A binder for the ArnR1-like winged helix-turn-helix domain-containing protein from Archaea had to meet two chemical demands at once. The site was mostly helical, with leucines, valines and aromatic rings lying among lysines, glutamines and acidic residues. Covering the oily groups could pay off, but stripping water from their polar neighbors without offering them new partners would carry a cost.

The target sequence was: METRRSKLEIYLEVLKIVKGGTDKPTRIMYQANISWQPLMKILSSMVSQELIEEIDMTSGGRRRDKRTSRIYVITMKGEQVIRYFKGVKDFELKDVNIPL

The starting design, a 76-residue minibinder, was: HEEEEEEEEEEIEILAQEMVRLLREQGIEPSPEILEQIRLLLRKFMRAQRREGEGDFSREEVVEAYAILYIAALRD

Folding the sequences together gives this model.
Amino acid sequence: METRRSKLEIYLEVLKIVKGGTDKPTRIMYQANISWQPLMKILSSMVSQELIEEIDMTSGGRRRDKRTSRIYVITMKGEQVIRYFKGVKDFELKDVNIPL
Amino acid sequence: HEEEEEEEEEEIEILAQEMVRLLREQGIEPSPEILEQIRLLLRKFMRAQRREGEGDFSREEVVEAYAILYIAALRD
């Protein structure tokens, strides 16, 4: 009985979390229930594919560390991806693998 | 019906070839394992579309969206 989310499920879940307005990576980490390093790889990859945008908030941020002042917001392309997965249930993605 | 199943498999192959083209544009040569996963994903889409009706989405747009997310996960 498989209980772990597939990689594709996790990617779609993170994208949906950002769509919902959660922009701080530490909060995305908690909502998605994943560790920091996997999350940063996911966010970097989704920025590269233009699914989300990274915004530097150093000038107006609540923290003075540049690394903690970056936020993520969904793009139009990211919203479209979510729409086109709407009919596919999350559990249906569990058996779709990403080969090495 | 046999005819419907054959049409579904033909459509999956057409969409899979389009997804393969998109992967190649990103510099990814799909292995047989990747091709199998692409077909599986597209079959899930076809089943979902039949549950909800065909009128809402262009299949070309869906293939592009699926390719974008799959490529993001692959390049992680």

All structures and outcomes here were computed rather than measured, so every effect on binding is a prediction.

The binder met the target mainly through its second and third helices. Helix 2 lay along the target's stretch from G87 to P99, while helix 3 ran from the target's Y84 toward Y11 and K7. Each mutant was built on the template, meaning the best design up to that point, and compared with it. Every swap named below was made in the binder.

The first mutant combined E33→K with V62→I and scored far below the starting design. In the template, E33 on helix 2 had rested against the target's P99, and V62 on helix 3 against the target's Y84. One swap reversed a charge and the other added bulk, but the mutant could not be placed reliably on the target, so neither could be singled out.

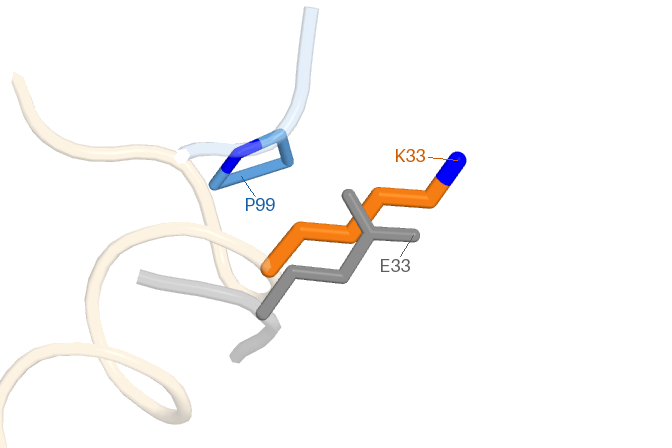
The E33→K swap near the target's P99, with the old side chain in gray, the new one in orange and target residues in blue. Each close-up shows one of several predicted models, with close polar atoms joined by dashes; a bond that most other predictions lack is treated as absent in the text.

A65→F, I68→K, A72→E and D76→N together were predicted to destabilize the complex severely. A65 had touched the target's V81 and Y84, I68 its L51 and K77, and A72 its Y11 and Q49, while D76 had formed a salt bridge with its K7. No dependable model of the complex emerged. Putting a ring and new charges on the contact face of helix 3 may have caused crowding and buried charge at once.

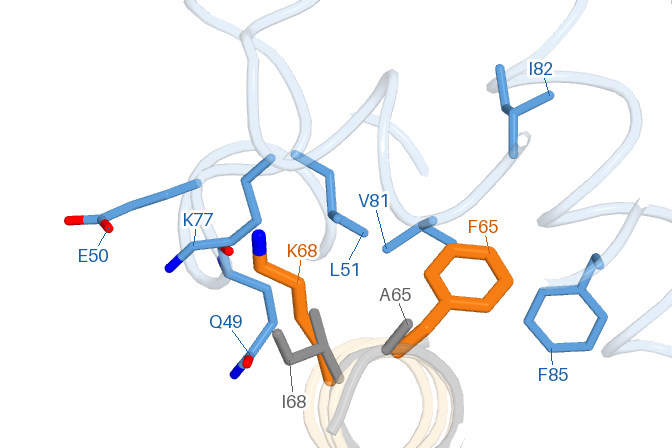
A65→F and I68→K laid onto the template's pose, near the target's Q49, L51, K77, V81 and F85.

With Q49→E and I71→T, the binder ranked lower. Its own Q49, on helix 2, had made no lasting contact, and I71, on helix 3, had only grazed the target's Q49. The mutant's position on the target was uncertain, and such sparse contacts did not explain the result.

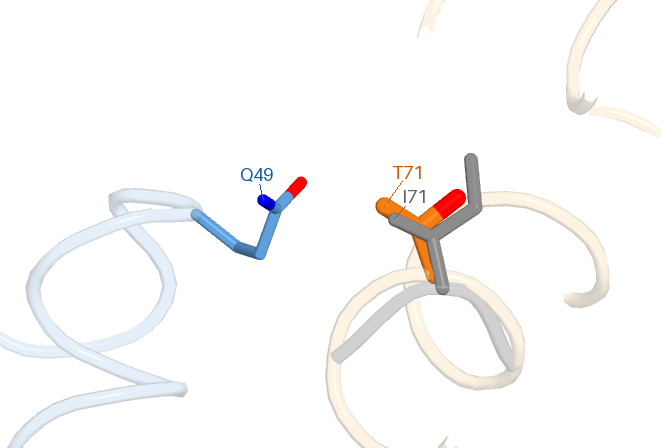
I71→T beside the target's Q49.

The pairing of I68→A and L69→F gave a predicted gain. L69 had sat against the target's L8, L12, V81 and F85; phenylalanine kept these and also reached Y11 and L51. Alanine at 68 largely withdrew from the target's L51 and K77. The binder shifted, bringing its L41 onto the target's F85 and V88 and costing Q37 its hydrogen bond to the backbone of the target's N97. The ring plausibly filled this hydrophobic hollow more fully, perhaps helped by a smaller neighbor, though the swaps were not separated. This mutant became the template.

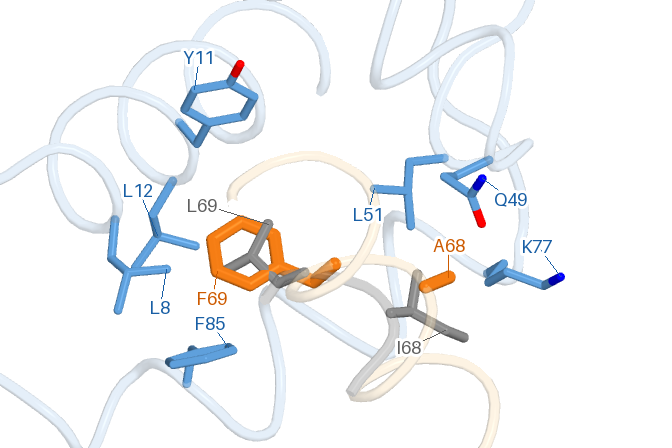
L69→F and I68→A among the target's L8, Y11, L12, Q49, L51, K77 and F85.

D76→N alone left the ranking essentially unchanged. In the shifted pose, this last residue of the binder only brushed the target's K7 and K41, and asparagine still brushed K7. With so loose a contact, the charge apparently mattered little. The template kept its aspartate.

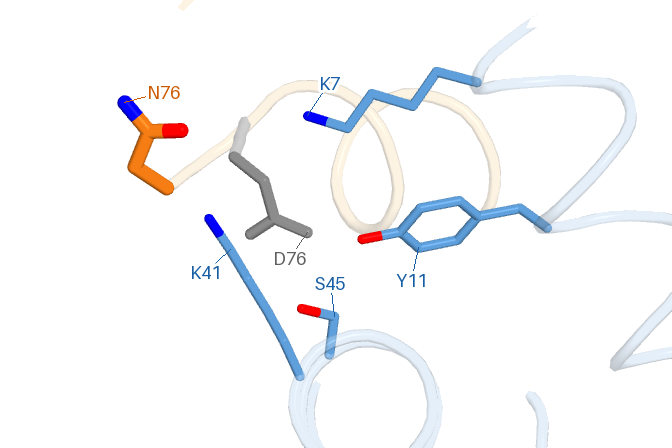
D76→N near the target's K7, Y11, K41 and S45.

A large predicted loss followed F57→H and F69→N. F57, in the loop before helix 3, had covered the target's M76, Q80, R83 and Y84, and F69 had occupied the hollow around its L12 and F85. The mutant had no trustworthy pose. An amide is a poor match for an oily pocket, which made N69 a natural suspect, but H57 could also have contributed.

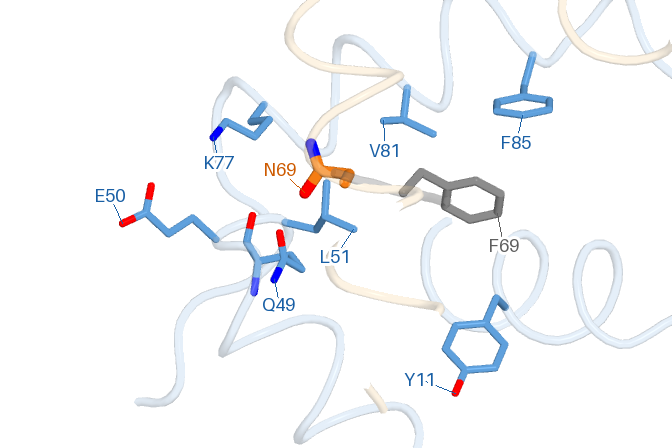
F69→N laid onto the template's pose, near the target's Y11, L51, V81 and F85.

The mutant carrying D56→V and A73→E was predicted to bind much worse. D56 had been a loop residue with no regular partner on the target. A73 had sat against the target's Y11, with a backbone hydrogen bond to its K7. A long, charged side chain may not have fitted where a methyl group had been, although the lack of a reliable pose left that unconfirmed.

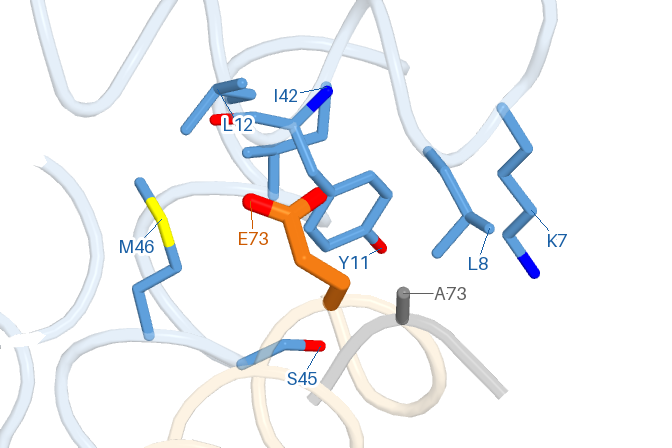
A73→E laid onto the template's pose, near the target's K7, L8, Y11, L12 and M46.

F45→I with D56→E scored below the template. On helix 2, F45 had leaned on the target's Y84, whereas isoleucine met F85 instead; position 56 stayed clear of the target. The binder moved, regaining the hydrogen bond from Q37 to the target's N97 backbone but losing the packing of its L41 on the target's V88. A branched side chain may have supported this part of the interface less well than a flat ring.

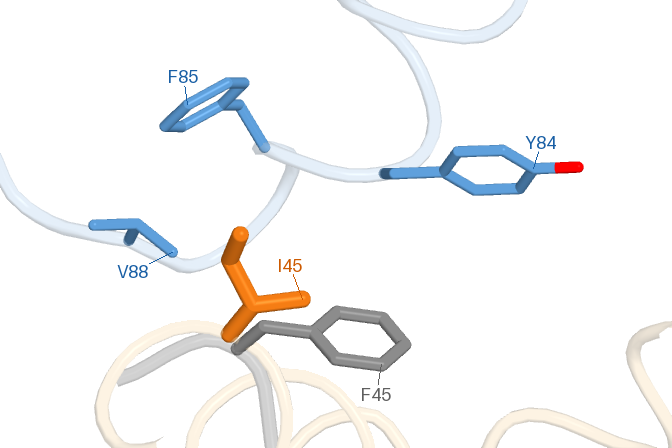
F45→I, with the old binder laid onto the new pose, near the target's Y84, F85 and V88.

I71→T, this time alone, ranked higher and was carried forward. Threonine lay against the target's Q49 just as isoleucine had, and a smaller, more polar side chain may have suited that amide neighbor. The new contacts appeared farther away, where the binder's Q37 and L41 reached the target's F91 and its F45 reached V88, so the local picture explained little. The same swap had been part of an earlier loss, but with another swap beside it and on a different template.

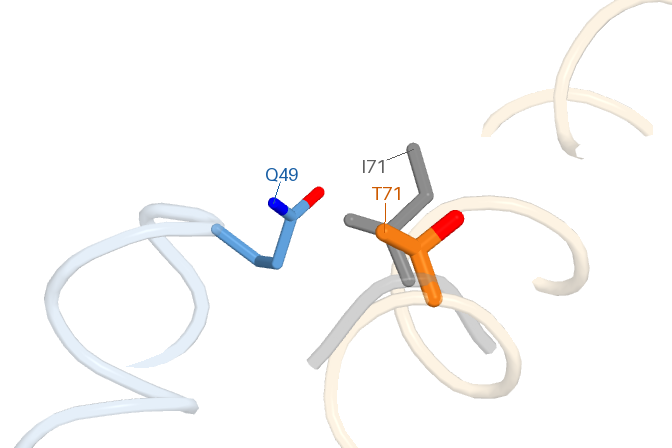
I71→T with the target's Q49.

Introducing L41→V and A48→M into helix 2 produced a steep predicted loss. L41 had touched the target's F85, V88 and F91, of which valine kept only F85. A48 had scarcely met the target's G87, while methionine extended onto R83 and Y84. The pose shifted, and the binder's L40 and K44 left the target's F91. The longer residue at 48 may have pushed the helix out of place, but the blame could not be divided.

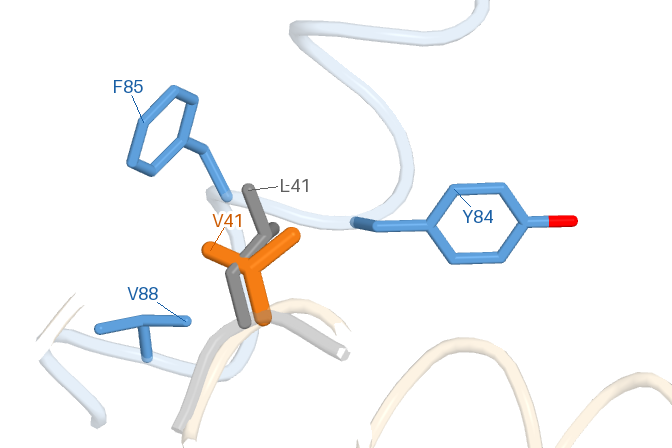
L41→V, with the old binder laid onto the new pose, near the target's Y84, F85 and V88.

Q37→F and F57→L ranked far lower than the template. Glutamine at 37 had touched the target's F91; the ring instead spread across its L8, F85, V88, E92, L93 and V96. Leucine at 57 kept the target's R83 and Y84 and added Q80. Meanwhile the binder's L40, L41 and K44 all lost the target's F91. The bulky ring may have disturbed the surrounding packing, and a broader footprint was evidently no guarantee of a better prediction.

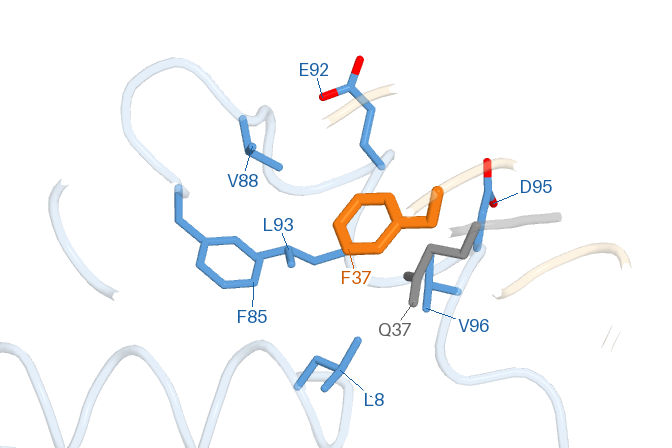
Q37→F among the target's L8, F85, V88, E92, L93 and V96.

E33→S, D56→E, T71→V and A72→S were jointly predicted to destabilize the complex. Serine at 33 gave up the target's V96, and serine at 72 kept its S45, M46 and Q49 but lost Y11. Valine at 71 still met the target's Q49. E56 formed a new salt bridge with the target's R83, but exposed salt bridges often add little, and this one seemingly could not offset the lost packing.

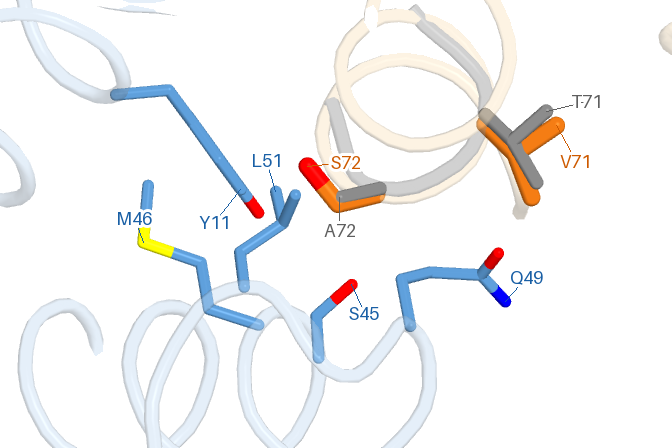
A72→S and T71→V near the target's Y11, S45, M46, Q49 and L51.

On its own, V62→I was predicted to bind far worse. Both side chains rested on the target's Y84, so the direct contact offered no explanation. Elsewhere, the binder's Q37 and L40 lost the target's F91, and F69 exchanged the target's L93 for L51. In this template, even one extra carbon may have been enough to unsettle the neighboring packing.

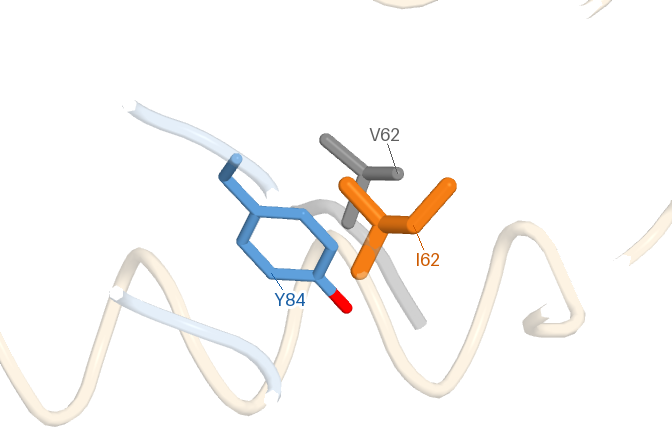
V62→I against the target's Y84.

A mutant with A48→R, Y66→E, A72→V and D76→E also scored far below the template. Arginine made new hydrogen bonds to the backbone of the target's R83, Y84 and K86. Y66 had packed on the target's Y84 and F85 and hydrogen-bonded to the Y84 backbone, whereas glutamate retained only the Y84 packing. V72 touched the same residues as alanine, and the backbone hydrogen bond at 76 moved from the target's K41 to K7. A carboxylate beside aromatic rings was a plausible liability, as was a long side chain at 48.

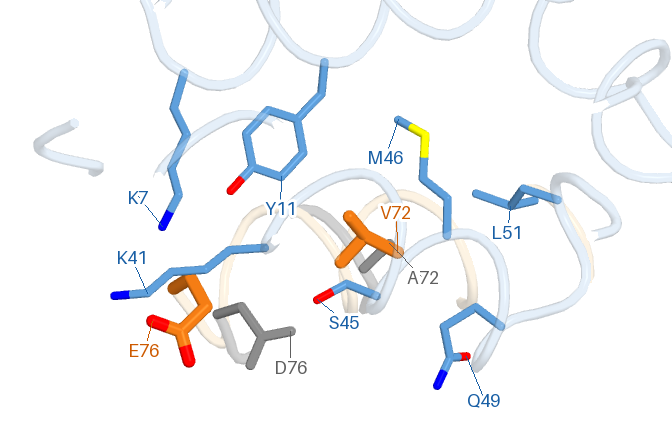
A72→V and D76→E near the target's K7, Y11, K41, S45, M46 and Q49.

The combination of E36→R, L41→V, V62→I and Y66→L was predicted to stabilize the complex, and it became the template. V41 lay on the target's Y84, F85 and V88, and I62 on its Y84. L66 lost the tyrosine's hydrogen bond but kept the packing on the target's Y84 and F85, while position 36 remained without a steady partner. The binder's K44 gained a salt bridge to the target's E92 and a hydrogen bond to its G87 backbone.

Contacts with the target's F91 were lost here too, so they could not have been essential. Both V41 and I62 had appeared in large losses, which showed how much context mattered. Perhaps the smaller L66 made room for I62 one helical turn away, though no mutant isolated that pairing.

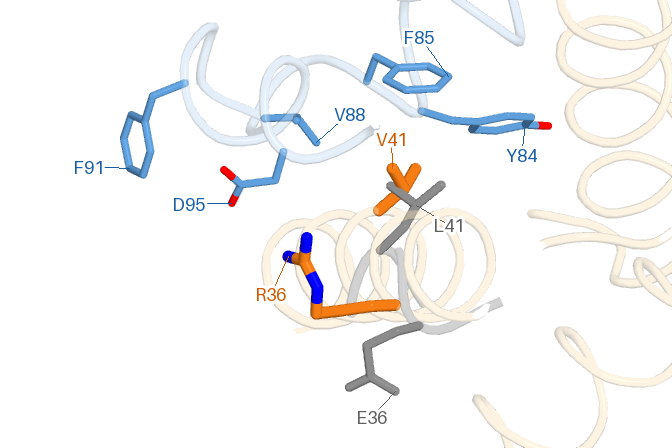
L41→V and E36→R, shown with the target's Y84, F85, V88, F91 and D95.

R36→H, V41→T, A68→S and Y70→E sent the ranking sharply lower. V41 had been tucked against the target's Y84, F85 and V88, and Y70 against its L8 and F85; R36 and A68 had made little or no contact. No convincing pose was found. Placing a hydroxyl and a carboxylate against those oily surfaces was the likeliest cause.

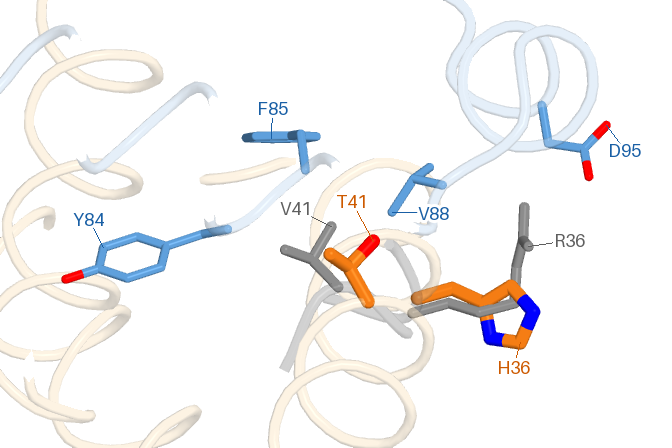
V41→T and R36→H laid onto the template's pose, with the target's Y84, F85, V88 and D95.

R59→K with E61→Q scored about level with the template and was not kept. Both sat early in helix 3. Position 59 had no steady contact before or after, and either residue at 61 merely skimmed the target's Q80 and Y84. Mild polar swaps at the rim seemed to be tolerated.

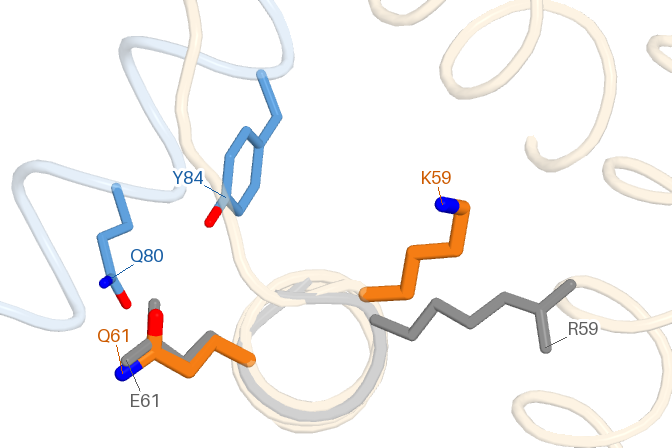
E61→Q and R59→K, shown with the target's Q80 and Y84.

Q37→L and R75→Q brought a predicted gain and were adopted. Leucine met the target's L93 and V96, as glutamine had, and position 75 stayed in only faint contact with the target's Q49. The partners were unchanged, but leucine probably matched the aliphatic pair better than an amide did, without the bulk of the phenylalanine tried earlier. A contribution from Q75 could not be excluded.

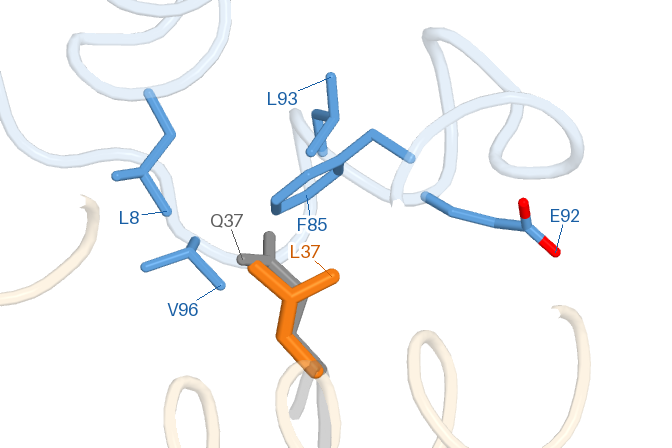
Q37→L among the target's L8, F85, E92, L93 and V96.

L40→V and Y70→F made no appreciable predicted difference, and the template stood. The shorter valine nearly lost contact with the target's E92, while phenylalanine stayed on its F85. At position 70, the ring appeared to matter more than the hydroxyl.

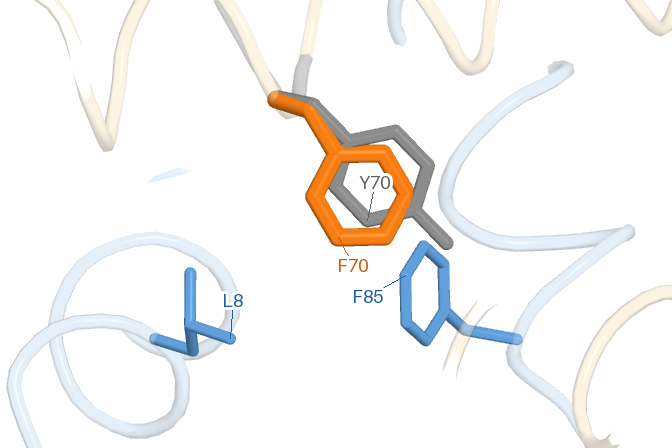
Y70→F near the target's L8 and F85.

The best design overall therefore carried E36→R, Q37→L, L41→V, V62→I, Y66→L, I68→A, L69→F, I71→T and R75→Q. It ranked far higher than the starting design, and its interface was modeled with confidence.

Its sequence was: HEEEEEEEEEEIEILAQEMVRLLREQGIEPSPEILRLIRLVLRKFMRAQRREGEGDFSREEIVEALAAFYTAALQD

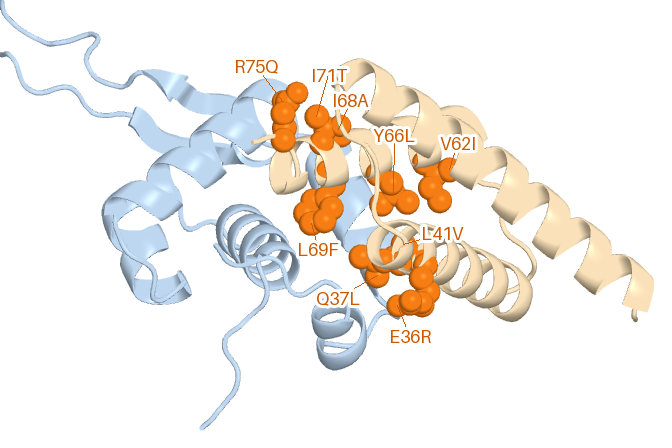
The final complex, with the target in pale blue, the binder in pale orange and the side chains that differ from the start as orange spheres.

For this target, the predictions favored a closely fitted hydrophobic core. On binder helix 3, that meant phenylalanine at 69 in the hollow formed by the target's Y11, L12, L51, V81 and F85, an aromatic ring at 70 against its F85, and nonpolar residues at 62, 65 and 66 around its Y84. On helix 2, it meant leucine at 37 against the target's L93 and V96, an aliphatic residue at 41 against its F85 and V88, and phenylalanine at 45 on its R83 and Y84. Positions 41, 62 and 66 were best judged as a set.

At the edges, the favored design had threonine at 71 beside the target's Q49 and lysine at 44 paired with its E92. D76 bridged to the target's K7 and K41, although that charge had been dispensable in an earlier template. Alanine was favored at 48, 65, 68, 72 and 73.

The predictions argued against enlarging those small residues, putting polar or charged groups at 41, 66, 69 or 70, and placing a bulky ring at 37. Most of that evidence came from grouped swaps, so it applied more firmly to the overall pattern than to any one position. Extra hydrogen bonds and salt bridges did not rescue mutants that had given up core packing.